# An antibody Fv against a cupin domain-containing protein from Betaproteobacteria

Target sequence: MGGPDYSPVFGGCVEGDRMMVAVMRAPAGKFADLHSHPNEQWIYILEGRLEFHIEDQVQILGPGAVIYIPAEKLHKAGALPDSDCVFFTCKDAASGLHGTKHPE

Starting Fv (heavy chain H: and light chain L:, each numbered sequentially; target residues take no prefix): VH: EVQLQQSGAELARPGASVKLSCKASGYTSTNHFMQWVKQRPGQGLEWIGAIKAFDGETRYIQNFKGKATLTADKSSSTAYMQLSSLASEDSAVYYCARFPVYDGNQLRSYWGQGTSVTVSS VL: DIVMTQSPASLSMAIGEKVTIRCITSTDLYKILNWYQQKPGEPPKLLISEASNLQPGVPSRFSSSGYGTDFVFTIENMLSEDVADYYCLQFYHAPATFGGGTKLEIK

Here is the predicted structure of the unmutated complex.
Amino acid sequence: MGGPDYSPVFGGCVEGDRMMVAVMRAPAGKFADLHSHPNEQWIYILEGRLEFHIEDQVQILGPGAVIYIPAEKLHKAGALPDSDCVFFTCKDAASGLHGTKHPE
Amino acid sequence: EVQLQQSGAELARPGASVKLSCKASGYTSTNHFMQWVKQRPGQGLEWIGAIKAFDGETRYIQNFKGKATLTADKSSSTAYMQLSSLASEDSAVYYCARFPVYDGNQLRSYWGQGTSVTVSS
Amino acid sequence: DIVMTQSPASLSMAIGEKVTIRCITSTDLYKILNWYQQKPGEPPKLLISEASNLQPGVPSRFSSSGYGTDFVFTIENMLSEDVADYYCLQFYHAPATFGGGTKLEIK
């Protein structure tokens, strides 16, 4: 399953009645564009490191980190160049799968 | 324990090619790049490029495009670097390495023992 | 390409003195800068990852600090076994780049 045009992230997604979950791969050194979506989103990093930007903050997070993205909050992320980042993520199913790219 | 074992020393004539190998043993991930680094006698470290075994993606510094060709054999956990059109400035020790990546909950780095390449007329 | 300006290029220190090595980068690396030690005939050995994380087995007299573009590596109470070449490395952006190195010798 591929990601939207603002993100190079890809992976498998499973949708339940109210929630969707996925194990996603962010290719090393590739960044998603700044975007938002109506879903709250949780991310749990399994492998590699993710550089995460939200609310003018930058964090570089590795395996075991839990990331919370509030509904409608602008964010972008990418894997550091040394390895792909593999992460688990979940969102609510009612708000759809993809977000809205922000014209930087 | 992760170990990187490199092939033995090479003696070559100008204009020839050599192919160096780097075999990983122990836990390694195909998601991590294998790096290649050059060091001339008495000089510093110079990055050549890297290859990711998962999909074969390669990266090269401009100076080594056309000089170095990186390949990997996922089934044998072995990365290769071919150096072509050898000249005296290619005489160096060549390392394969993992730059710091998570191995478990710690950042670790692994380096091969180095392969000496000597180009002489 | 990110330029790594490492200073000094060489340094002679007496046993017990404090060693200071700097690495100035052309681009904000946040904390993603690593320090390596290399002894003759050996491959480089990682001492400190991500600006401040001491690797297992590395003595506590080694430390580093920095964020952004200015990074400092320190050896408190230099010992004879610390004679080596030292390098900073970034791979926050491709291509990876090393500092020019610092040759540390006993005075």

All structures and binding effects described here were predicted by computation, not measured in a laboratory.

## Around R49, I60 and L80

Round 1 made the edit L:I32R in CDR-L1, which ranked far lower than the starting design. The isoleucine had packed against I60 and L80, and with arginine the complex could not be modelled with confidence. A long, positive side chain probably suited neither this hydrophobic patch nor the nearby R49.

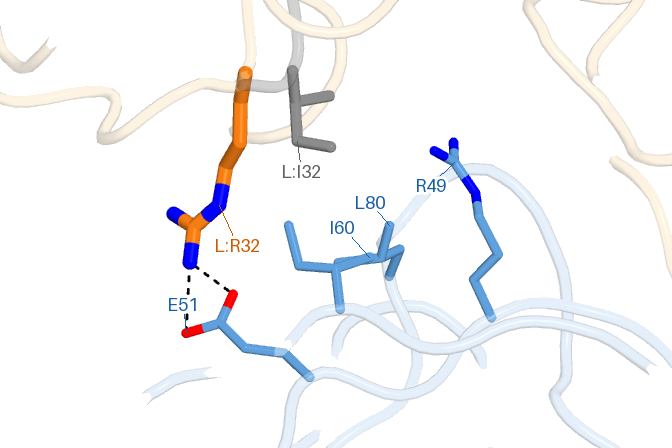
L:I32R near R49, E51, I60 and L80, with the old side chain in gray, the new one in orange and target residues in blue. Dashes in these pictures mark polar contacts in a single prediction; a bond that most other predictions lack is treated as absent in the text.

In round 2, L:I32L ranked about level with the start and was not kept. Leucine rested on the same I60 and L80, suggesting that the patch accepted either branching pattern.

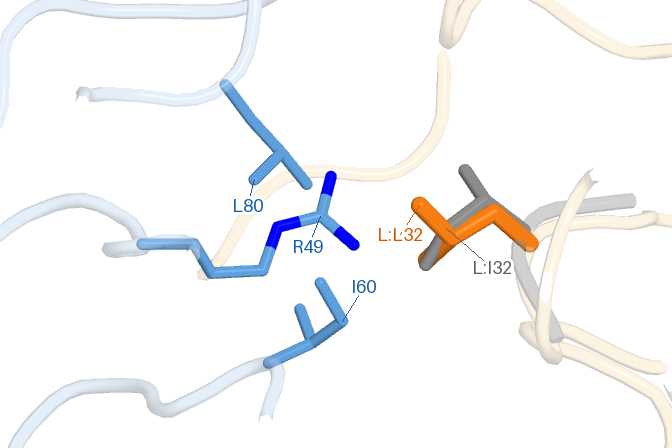
L:I32L with R49, I60 and L80.

Round 3 tried H:L107Y in CDR-H3, for a predicted loss. The leucine had only grazed R49, and the tyrosine variant yielded no reliable binding arrangement. The ring may have been too bulky, though so faint an original contact explained little.

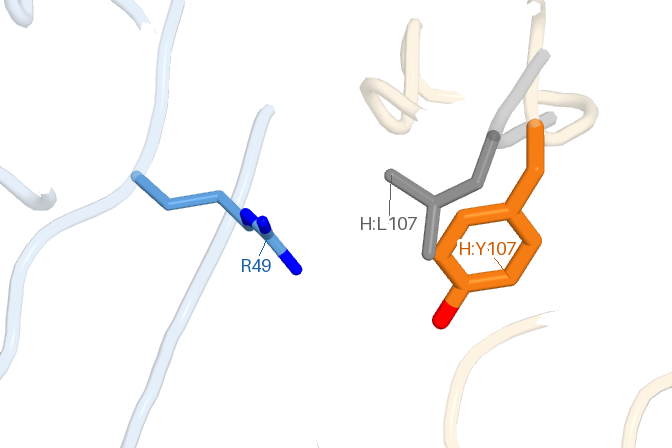
H:L107Y beside R49.

L:I32E, in round 4, ranked higher and became the parent sequence. Glutamate preserved the packing on I60 and L80 and added a salt bridge to R49. Its carbon stem apparently served the hydrophobic patch while its tip met the positive charge, consistent with arginine's poor showing here.

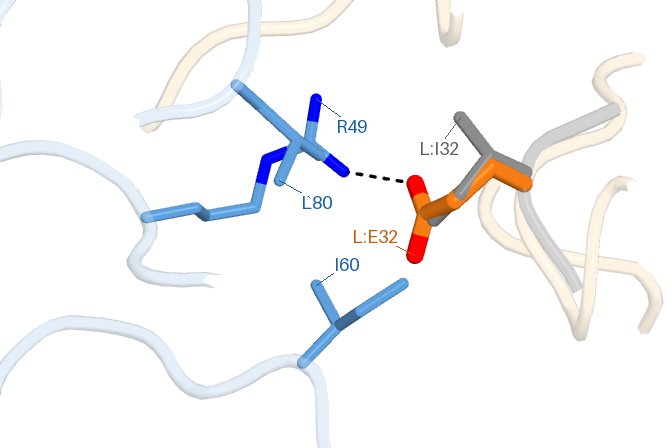
L:I32E with R49, I60 and L80.

## CDR-L3 at D82 and E51

Round 5 introduced L:F91S, a predicted gain that was carried forward. The phenylalanine had lain against P81 and D82, whereas serine hydrogen-bonded to D82. The heavy chain also gained contacts: H:Q35 hydrogen-bonded to D82, H:F33 packed against it, and H:N31 made a backbone hydrogen bond to S83. Replacing the ring with a small hydroxyl likely gave the aspartate both room and polar partners.

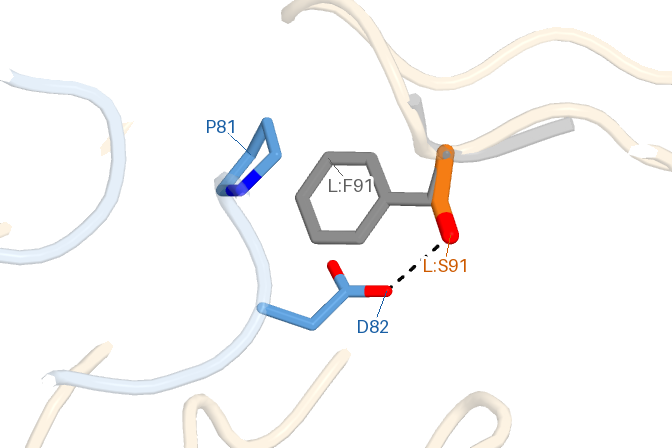
L:F91S with P81 and D82.

Round 6, L:Y92F, left the ranking essentially unchanged, and tyrosine stayed. The ring still covered E51, I60 and L80, but the hydrogen bond to E51 was gone. Nearby, L:K31 lost its bond to the I60 backbone and L:E32 its contact with L80, while H:F99 reached D82. On balance, the hydroxyl seemed dispensable.

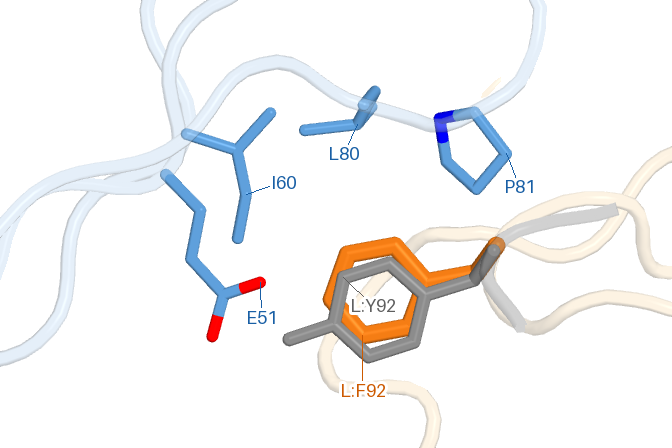
L:Y92F with E51, I60, L80 and P81.

## The heavy chain at R25 and R49

Round 7 combined H:F54L + H:P100F + H:Y102V + H:L107P and ranked lower than the parent sequence. In CDR-H2, H:L54 still met R25. In CDR-H3, H:F100 packed on R49, which proline had only brushed, but H:V102 kept just R49 and P63, giving up G62, and H:P107 lost hold of R49. The three heavy-chain contacts gained in round 5 also disappeared, although H:Y27 reached E47 and H:H32 reached D82. A reshaped CDR-H3 may have disturbed the fit around D82, but no single edit could be blamed.

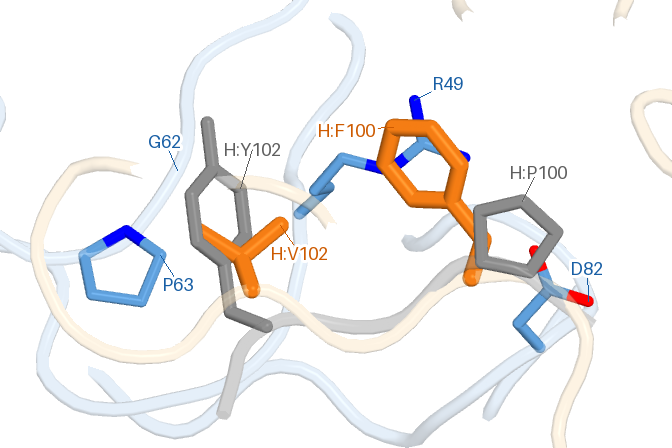
H:Y102V and H:P100F with R49, G62, P63 and D82.

H:F54Y alone, in round 8, brought neither a predicted gain nor a loss and was dropped. Either ring lay against R25, as aromatics often do with arginine. The hydroxyl found no target partner, and a new contact between H:F99 and D82 made no evident difference.

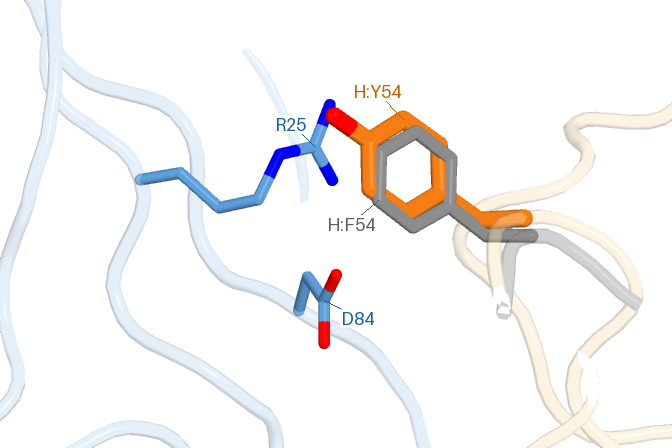
H:F54Y with R25 and D84.

## Across E51, P81 and S83

Round 9 brought together H:H32Q + L:E32V + L:Y92R + L:A94V, and the set ranked higher, becoming the parent sequence. In CDR-L3, L:R92 replaced tyrosine's hydrogen bond to E51 with a salt bridge, though it no longer covered I60 and L80. L:V94 reached P81, where alanine had made no lasting contact, and L:Y30 gained packing on E51. L:V32 stayed on I60 and L80 but gave up the R49 salt bridge.

In CDR-H1, H:Q32 only skimmed D82 and S83, where histidine had packed on S83. H:S29 lost its bond to E47, and H:N31 lost its E47 packing and S83 bond. The new charge pair and nonpolar contact plausibly outweighed these costs, but the edits were not tested separately.

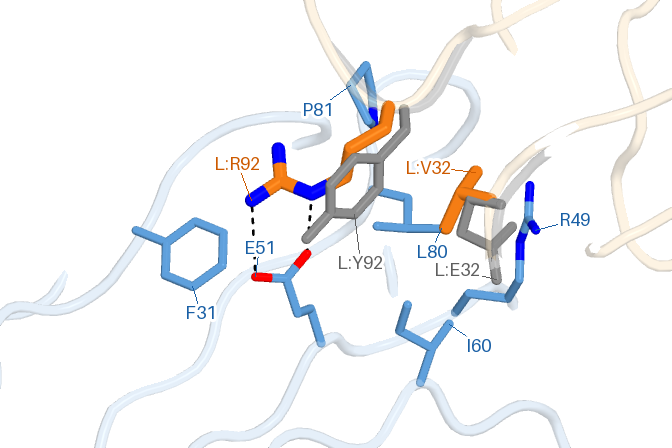
L:Y92R and L:E32V with F31, R49, E51, I60, L80 and P81.

## CDR-H2 near D84

Round 10 tested H:K52R, and the result was a predicted loss. Arginine retained lysine's salt bridge to D84 but not its packing there. The hydrogen bonds from H:N31 to E47 and from L:S91 to D82 also went, as did the contact of H:F54 with R25. The broader head group may have displaced its neighbours despite carrying the same charge.

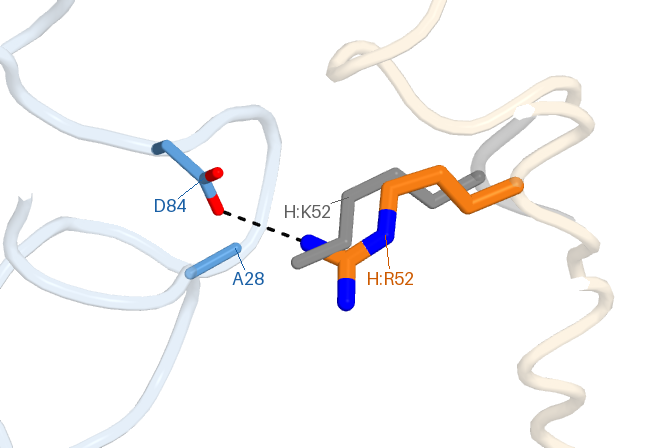
H:K52R with A28 and D84.

With H:G56D in round 11, the ranking held about steady and the parent sequence stood. Neither residue engaged the target consistently, so the added charge presumably had little to act on. Elsewhere, H:N31 regained its S83 bond while L:K31 lost its bond to I60.

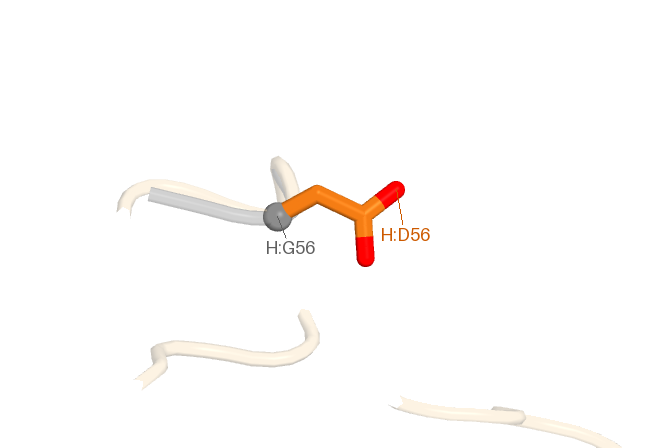
H:G56D, with no target residue close enough to be drawn.

## CDR-L1 on the E51, V58 and I60 strands

Round 12, L:Y30W, produced a large predicted loss. Tyrosine had spanned E51, V58 and I60, while tryptophan lay on V58, Q59 and I60, leaving E51. The adjacent L:K31 lost both its packing and its hydrogen bond at I60. The larger ring probably pushed the loop out of position, and renewed E47 contacts from H:S29 and H:N31 did not compensate.

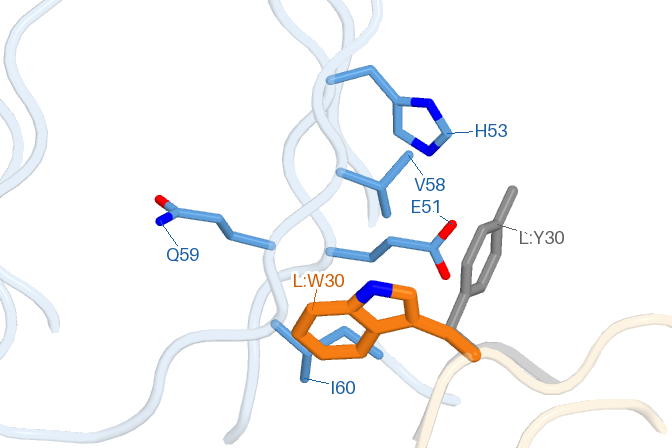
L:Y30W with E51, H53, V58, Q59 and I60.

L:Y30G followed in round 13 and ranked lower than the parent sequence. Glycine retained none of tyrosine's packing, and L:V32 came away from I60 and L:V94 from P81. Together with the tryptophan result, this suggested a site needing a side chain of about tyrosine's size.

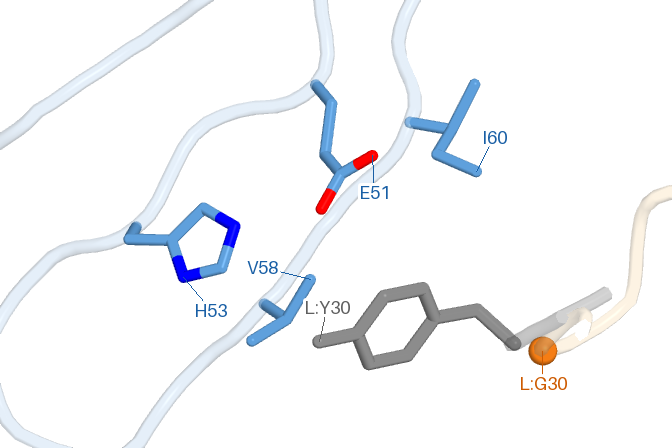
L:Y30G with E51, H53, V58 and I60.

## CDR-H3, CDR-H1 and the light-chain loops

Round 14 applied H:Q32H + H:Y102E + H:Q106P + L:S91D and ranked far lower. No trustworthy model of the complex emerged, so only the old contacts offered clues. L:S91 had hydrogen-bonded to D82, which an aspartate would likely repel, and H:Y102 had covered R49, G62 and P63. H:Q32 had been marginal and H:Q106 had no stable contact, though proline could have bent CDR-H3. The cause remained unresolved.

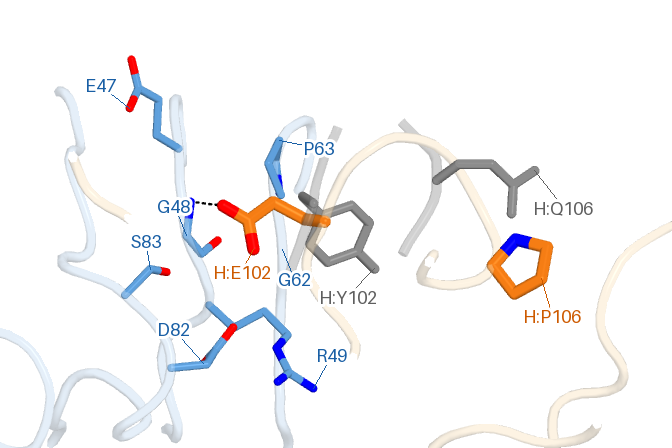
H:Y102E and H:Q106P with E47, G48, R49, G62, P63, D82 and S83.

In round 15, H:Y102E + L:Y30G + L:V32L + L:R92Y gave a predicted loss. H:E102 touched R49 and P63, but lost G62 and formed no salt bridge. L:G30 again lacked contacts, L:L32 held only I60, and L:Y92 returned to a hydrogen bond with E51 while packing on L80. Hydrogen bonds from H:P100 to R49 and from L:K31 to I60 vanished, along with the packing of H:R59 on P81, although E47 contacts returned. L:Y30G had ranked lower alone and probably contributed, leaving the other edits' effects unclear.

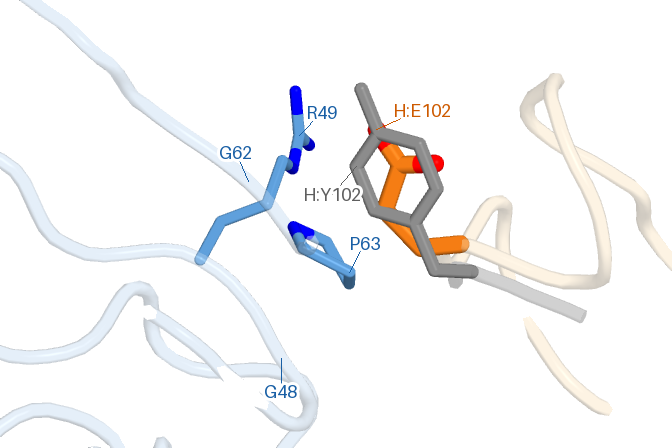
H:Y102E with G48, R49, G62 and P63.

Round 16 made H:N31D in CDR-H1, which ranked about the same and was not adopted. Asparagine had hydrogen-bonded to both R25 and E47. Aspartate kept the backbone bond and packing with D84 and formed a salt bridge to R25, but sat close to the negative E47 and D84, so attraction and repulsion may have cancelled. Meanwhile, H:Q32 settled on S83 and H:F54 left R25.

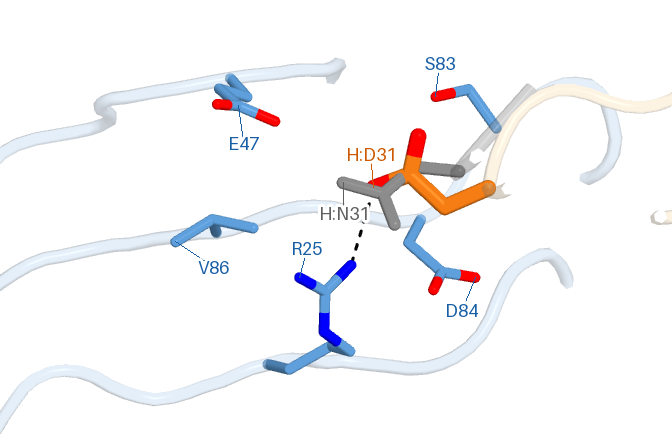
H:N31D with R25, E47, S83, D84 and V86.

## What the target wants from a binder

The best design came from round 9 and ranked far higher than the start, with a confidently modelled interface. It differed from the start by H:H32Q + L:I32V + L:F91S + L:Y92R + L:A94V.

Final sequence: VH: EVQLQQSGAELARPGASVKLSCKASGYTSTNQFMQWVKQRPGQGLEWIGAIKAFDGETRYIQNFKGKATLTADKSSSTAYMQLSSLASEDSAVYYCARFPVYDGNQLRSYWGQGTSVTVSS VL: DIVMTQSPASLSMAIGEKVTIRCITSTDLYKVLNWYQQKPGEPPKLLISEASNLQPGVPSRFSSSGYGTDFVFTIENMLSEDVADYYCLQSRHVPATFGGGTKLEIK

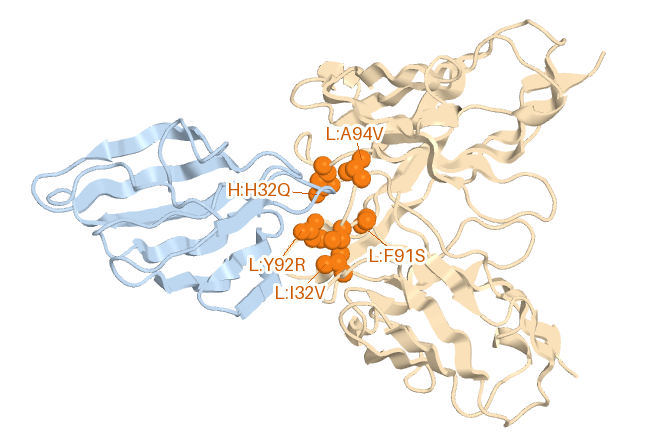
The whole final complex, with the target in pale blue, the binder in pale orange and side chains that differ from the start as orange spheres.

The predictions favored polar partners for the target's acidic residues: a small hydroxyl at L:91 alongside H:Q35 for D82, lysine at H:52 for D84 and, as part of a combined change, arginine at L:92 for E51. H:N31 linked R25, E47 and D84, with aspartate offering no net advantage. H:F33 and H:R59 also held the loops at A28 and P81–D82, but were never varied.

For packing, the predictions favored tyrosine at L:30 and a medium-sized side chain at L:32 over I60 and L80. Glutamate there outranked isoleucine and also reached R49, while the best design used valine. Either phenylalanine or tyrosine served at H:54. L:V94 covered P81, and R49 was surrounded by H:P100, H:Y102, H:L107 and the salt-bridging L:E50.

The single edits to avoid, by these predictions, were arginine at L:32 or H:52, tryptophan or glycine at L:30, and tyrosine at H:107. Restoring phenylalanine at L:91 would undo a predicted gain. An acid at L:91 and replacements for H:Y102 also looked unfavorable, but were seen only in combinations.